Q: What is the target, and where does the binder sit?

A: It is an SCP2 domain-containing protein from Streptomyces, possibly one domain of the full protein. The binder, a nanobody, covers a helix bearing two adjacent phenylalanines, plus a nearby strand and loops. All structures and binding effects here are predicted, not measured.

Q: Here is the target: MAVDVQKWFNEDFGAGLGRHAEEVRKVGYKYQVNITGYGGGEWWVDTSALRVEQGSPGGADVTITMDSSTFAEVYDNPSQAMTRGFFAGHIKVIGSDSGKFADLLQLAKQ

And the starting nanobody: EVQLVESGGGLVQPGGSLTLSCAASGFSVSDYAMAWYRQAPGKKRELVAAIFRSWSTNYMDSVKGRFTISRDNAKNSVYLQMNSLRAEDTAVYYCARSIRYYGGLISWGQGTLVTVSS

Here is the predicted structure of the unmutated complex.
Amino acid sequence: MAVDVQKWFNEDFGAGLGRHAEEVRKVGYKYQVNITGYGGGEWWVDTSALRVEQGSPGGADVTITMDSSTFAEVYDNPSQAMTRGFFAGHIKVIGSDSGKFADLLQLAKQ
Amino acid sequence: EVQLVESGGGLVQPGGSLTLSCAASGFSVSDYAMAWYRQAPGKKRELVAAIFRSWSTNYMDSVKGRFTISRDNAKNSVYLQMNSLRAEDTAVYYCARSIRYYGGLISWGQGTLVTVSS
């Protein structure tokens, strides 16, 4: 079953970050995550505030862009799919380091 | 001109070790995500290991614990330390560079052959 991008980013991701608050706060980055295509959207992820909010307020440390089908792969296997997708040109990353985002996804799914 | 030159390949016995080197010119390795790929005969080229600007690394599952990617910014070089080599590691190994602000690969080296055989 494919991941529901809207449900994940609007509900589950923030809840998952909250379950791992101490580890997540140590990341300290603000992410702008842009999912294009069907079911996509724009989300702000503040690891210091433990919040995931729809929108694009500006000032992110890392901006990550991919289509919804690529995100489905990333959701299933965050570390491997982020790396493969980046080098294949399916994932655009501007800023510090997209590798910690894969760790955040893995934590939030627990 | 952007160039990536791989070296260090050769014939090695199972269980042995090799260090592959990638000398870069025309850009600074500190500014890009860098990767090693390999291509075995009859197979598609596959990602082996990556090192990001933050020094984060990632490895394919079959090489975790055996291979280590590293970067020397002063020598403008990337390395792949390969330990506990197995026959299935036989391949041509390629060094690759990402696009700075976008994902994707911009260039490959010519490759260096690693043969693991008794």

How do they meet?

A: With each chain numbered sequentially rather than by an antibody scheme, binder A33, A35, A50, F52, S98 and L105 gather around the target's F86 and F87. Binder G104 and L105 form backbone hydrogen bonds with that pair. Binder L47 rests against target T83 and R84, while binder N58 hydrogen-bonds to target S79 and T83.

Q: How does a mutant with D31S, S98I and L105T fare?

A: It ranks worse than the start, which remains the current lead. Binder D31 has no lasting contact, but S98 lies against both target phenylalanines and L105 against target F87. The mutant cannot be placed reliably. Two beta-branched side chains may fit poorly here, though no edit is isolated.

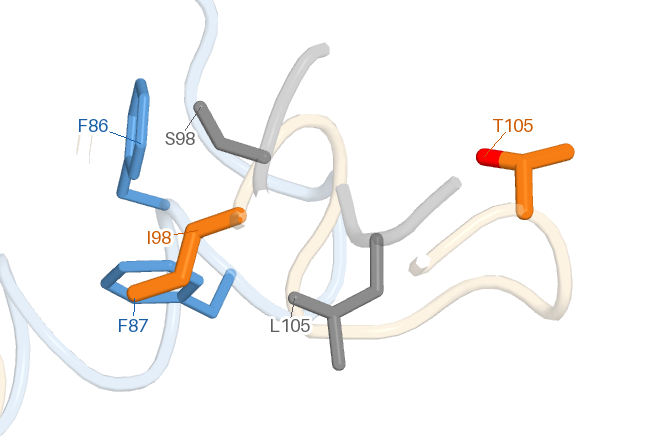
S98I and L105T are overlaid on the earlier pose near target F86 and F87, with old side chains gray, new ones orange and target residues blue. The close-ups each come from a single predicted structure, whose polar contacts are dashed; the text counts only contacts that most of the models share.

Q: What about Y59Q with Y102D?

A: This mutant ranks better and becomes the current lead. Binder Y59 only grazes target Q80, whereas Q59 forms a backbone hydrogen bond with it, as does binder D61. Binder D102 trades the tyrosine's packing against target K92 for light contacts. Elsewhere, binder M60 replaces N58 in packing against target T83, and binder S56 loses its hydrogen bond to target D97. Closer seating along the helix may explain the gain.

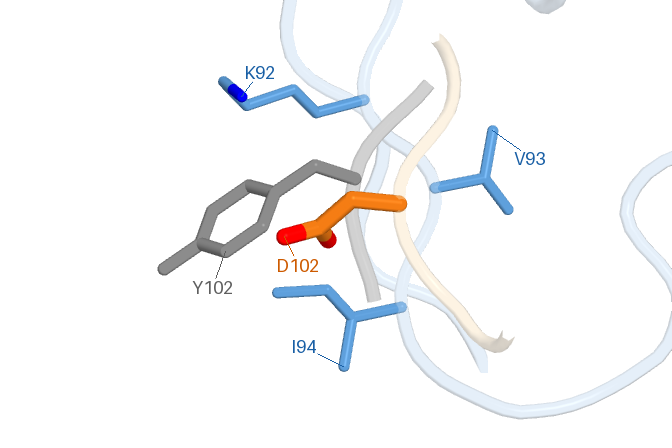
Y102D is shown beside target K92, V93 and I94.

Q: And S98V alone?

A: It ranks worse and is dropped. Binder S98, in CDR3, touches target F86 and F87, and with valine no dependable pose emerges. Valine ordinarily suits aromatic neighbours, so its shape may be awkward among the present binder side chains.

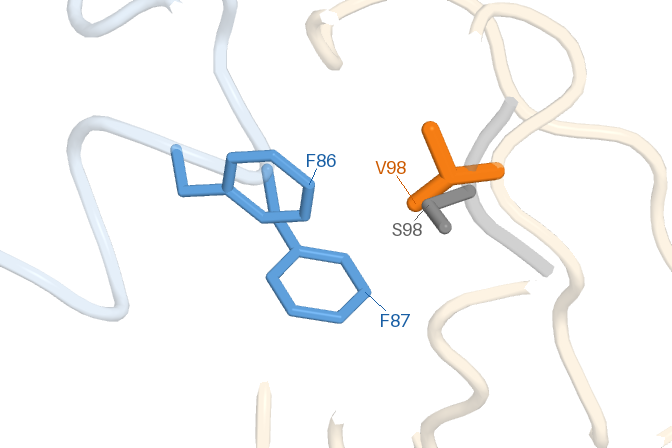
S98V is shown with target F86 and F87.

Q: What happens with A33V, S54K and Y101M?

A: The mutant ranks far worse. In the current lead, A33 nestles against target F86 and F87, S54 hydrogen-bonds to target D97, and Y101 skims the surface. The new contacts are uncertain, but valine could crowd the rings, and lysine may be too long to replace serine's bond despite its complementary charge.

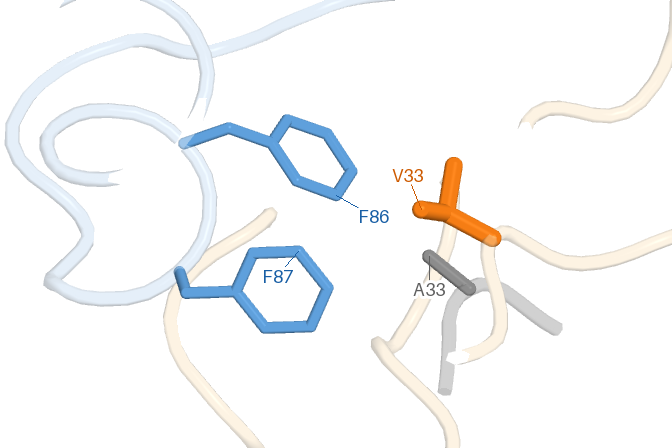
A33V appears beside target F86 and F87.

Q: How about F52H, S98Y and Y101W?

A: Together they rank far worse, with no clear binding arrangement. Binder F52 covers target T83, F86 and F87, and histidine offers a smaller, more polar ring. The other edits add bulk near target F86, so both poorer packing and crowding are plausible.

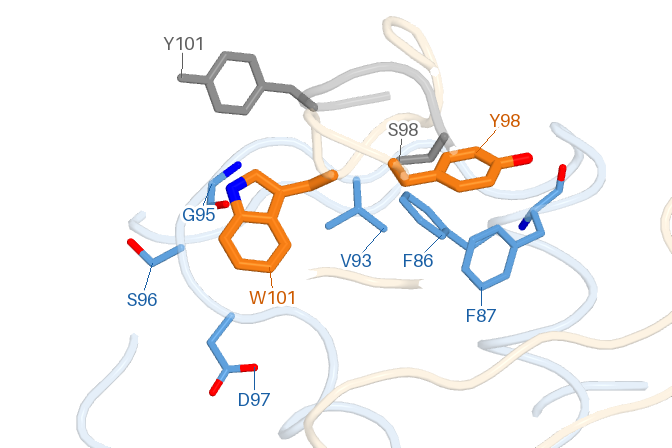
Y101W and S98Y are drawn with target residues including F86, F87 and V93.

Q: What do A33P, Q59Y and I106D do?

A: They rank worse, and the pose is unresolved. Binder I106 lies against target F87, where aspartate would put a charge beside a hydrophobic ring. Proline might distort CDR1 near the same ring, and Q59Y undoes an earlier edit beside target Q80. Any could contribute.

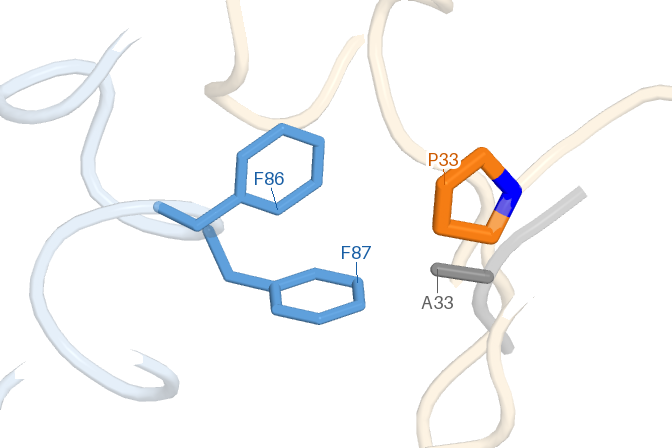
A33P is shown near target F86 and F87.

Q: And A35Q, A50R and N58Q?

A: That combination ranks far worse. Both binder alanines touch target F87, and binder N58 hydrogen-bonds to target S79 and T83. No reliable complex is predicted. Long polar side chains probably occupy the ring's space, while glutamine at binder 58 may overshoot its partners.

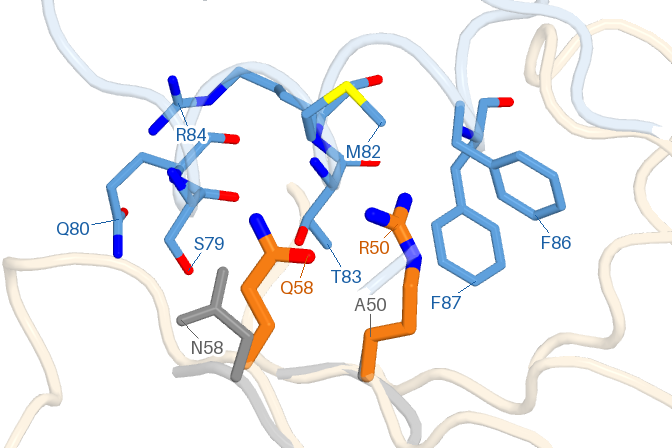
N58Q and A50R are overlaid on the earlier pose, with target residues including S79, T83 and F87.

Q: What comes of F52S with Y101V?

A: The pair ranks worse and has no settled placement. Serine would remove most of binder F52's surface against target T83, F86 and F87. That seems the likelier cause, since binder Y101 only brushes target F86 and V93.

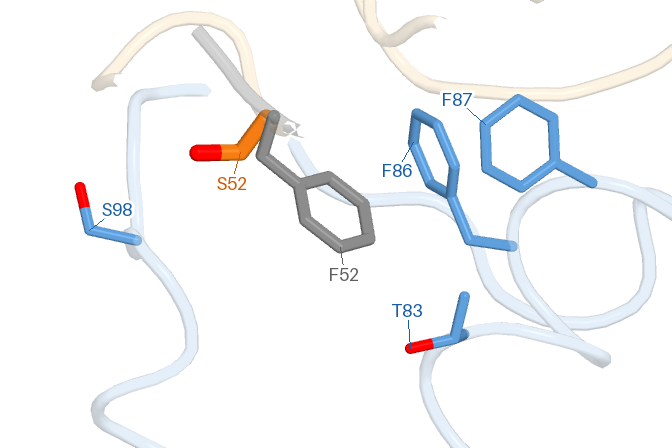
F52S is drawn with target T83, F86, F87 and S98.

Q: What about M34S, S98V and I106L?

A: This mutant ranks better, and all three edits carry forward. Binder V98 keeps serine's contacts with target F86 and F87, L106 still meets target F87, and S34 remains marginal. Binder S54 gains a hydrogen bond to the target's S98, against which binder S56 now rests. Since S98V alone ranks worse, its companions may make room for valine or bring a benefit of their own.

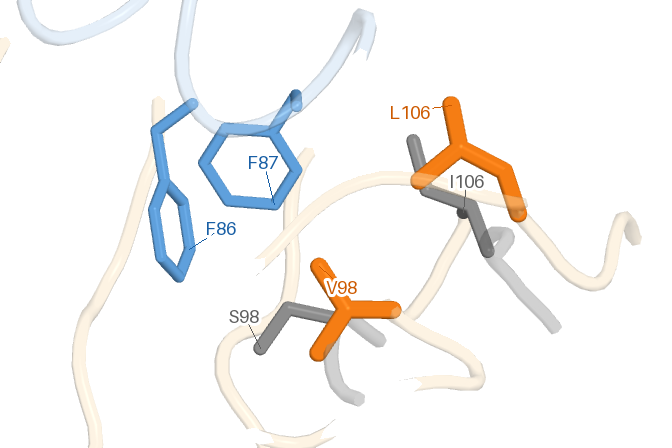
S98V and I106L are shown beside target F86 and F87.

Q: How does Y101S compare?

A: It ranks about the same, so the current lead keeps Y101. Either residue only skims target F86 and V93, suggesting that this ring adds little to predicted binding.

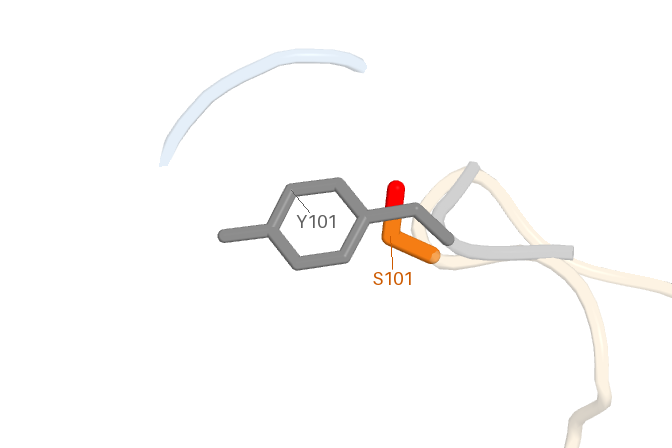
Y101S is shown with no target residue close enough to draw.

Q: And N58D with G104A?

A: Their mutant ranks far worse, without a trustworthy pose. Aspartate lacks the amide donor that binder N58 can offer the backbone of target S79. Binder G104 bonds backbone to backbone with target F86, and an added methyl might obstruct that approach. The two effects cannot be separated.

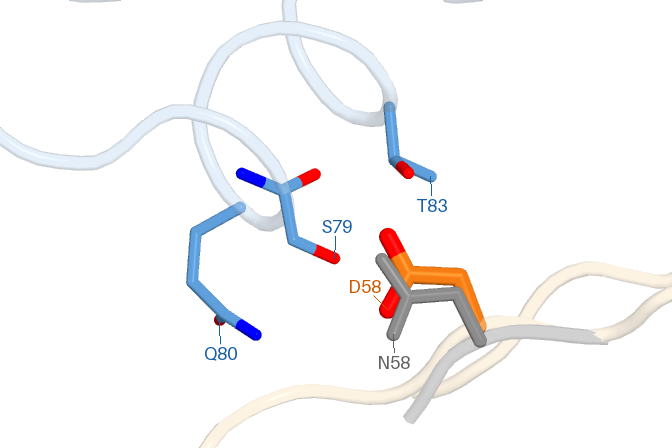
N58D is overlaid on the earlier pose beside target S79, Q80 and T83.

Q: What does S34W do?

A: The ranking is essentially unchanged, and S34 stays. Tryptophan, like serine, hardly reaches target F87, although binder A33 loses contact with target F86. The side chain at binder 34 probably points away from the interface.

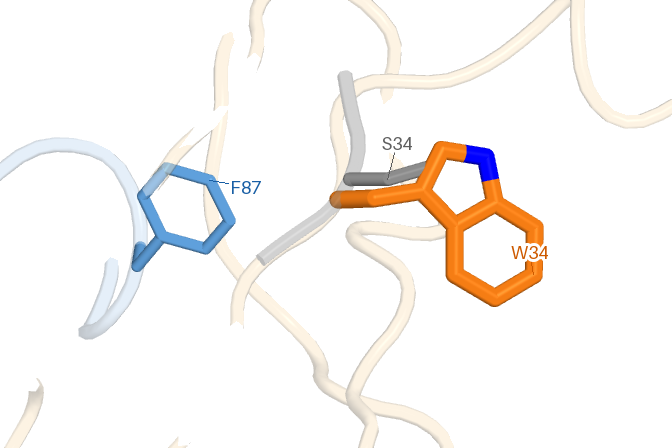
S34W appears with target F87.

Q: What about A35L and R100Y?

A: They rank far worse, leaving the new contacts uncertain. Replacing binder R100 removes a positive charge near target K92, which in principle should help. Suspicion therefore falls on leucine crowding target F87 where binder A35 fits, though tyrosine may also be responsible.

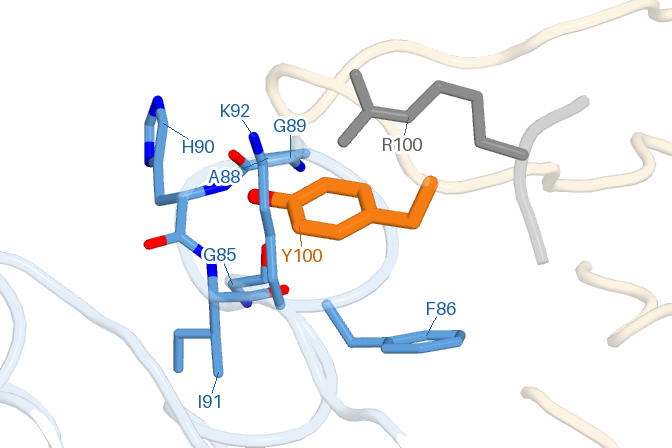
R100Y is overlaid on the earlier pose near target residues including F86, G89 and K92.

Q: How does L105P fare?

A: It ranks better and joins the current lead. By now binder L105 only grazes target F87, and proline makes no persistent contact, so contacts do not explain the gain. Proline might steady a useful CDR3 shape.

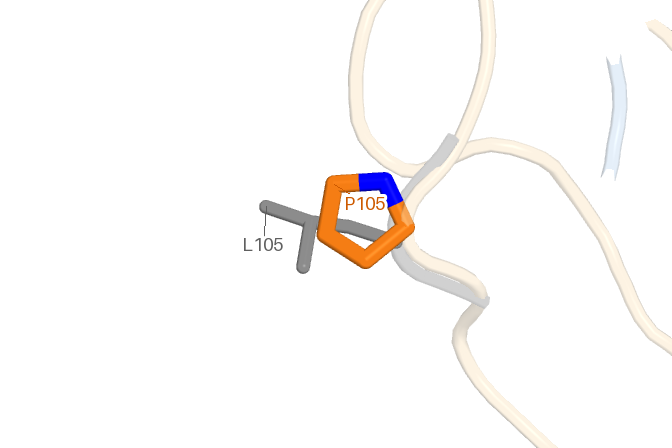
L105P is shown with no target residue near enough to include.

Q: And S56N, D102L and G104S?

A: This set ranks far worse and cannot be positioned with confidence. In the current lead, S56 touches target S98, D102 lies against target K92 and pairs with the backbone of target V93, and G104 bonds to target F86. Replacing glycine may disturb those backbone bonds, but the other edits could matter too.

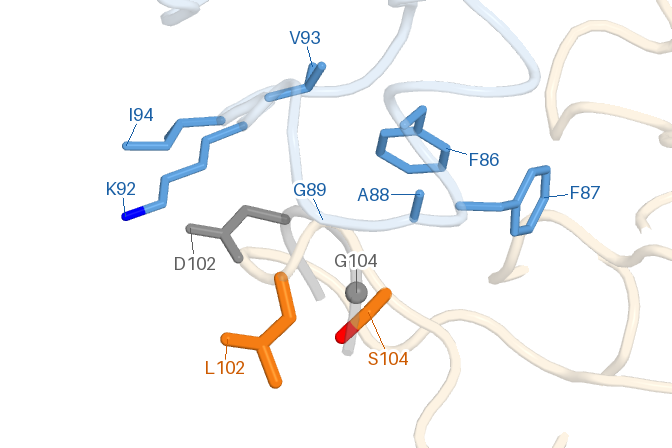
D102L and G104S are drawn with target residues including F86, K92 and V93.

Q: What happens with D102Y?

A: It ranks level with the current lead, which keeps D102. Tyrosine retains the contact with target K92 and the backbone bond to target V93, and adds packing against target I94. Binder R100 also no longer sits near target K92. As this brings no clear gain, the backbone bond may matter more than the charge.

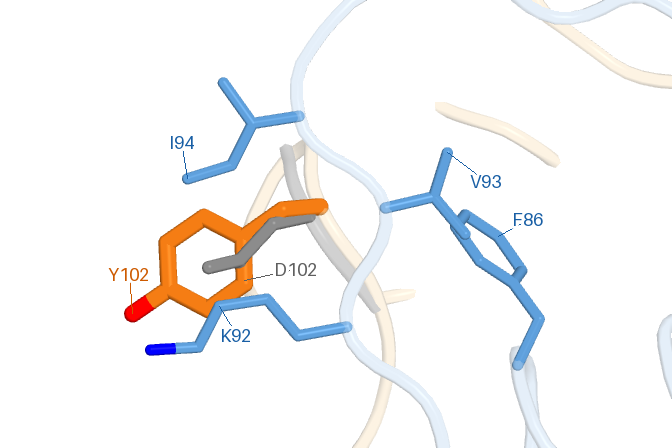
D102Y is shown with target F86, K92, V93 and I94.

Q: Which design is best overall?

A: The one carrying M34S, Y59Q, S98V, Y102D, L105P and I106L. It ranks far better than the start, and its interface is confidently predicted.

Its sequence is: EVQLVESGGGLVQPGGSLTLSCAASGFSVSDYASAWYRQAPGKKRELVAAIFRSWSTNQMDSVKGRFTISRDNAKNSVYLQMNSLRAEDTAVYYCARVIRYDGGPLSWGQGTLVTVSS

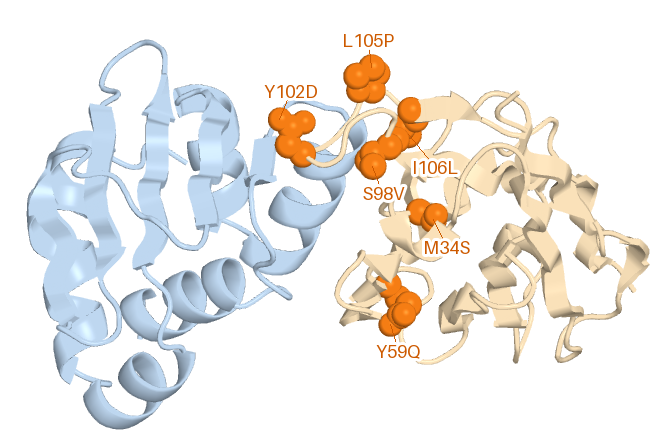
The whole final complex shows the target in pale blue and the binder in pale orange, with side chains that differ from the start as orange spheres.

Q: What does this target want from a binder?

A: The predictions favor a close-fitting hydrophobic pocket around target F86 and F87: small alanines at binder 33, 35 and 50, an aromatic F52, and aliphatic V98 and L106, which arrive together with S34. Along the target's helix, they favor nonpolar packing from binder L47 and M60, an amide at binder 58, and hydrogen bonds from binder Q59 and D61 to target Q80.

In CDR3, they favor G104, P105 and backbone bonds to target F86 and V93. Binder 34, 101 and 102 tolerate the single replacements tried. They disfavor S98V alone, and mutants that enlarge the pocket alanines, put a charge at binder 106, or replace binder F52, N58 or G104, although those latter warnings all rest on combined edits.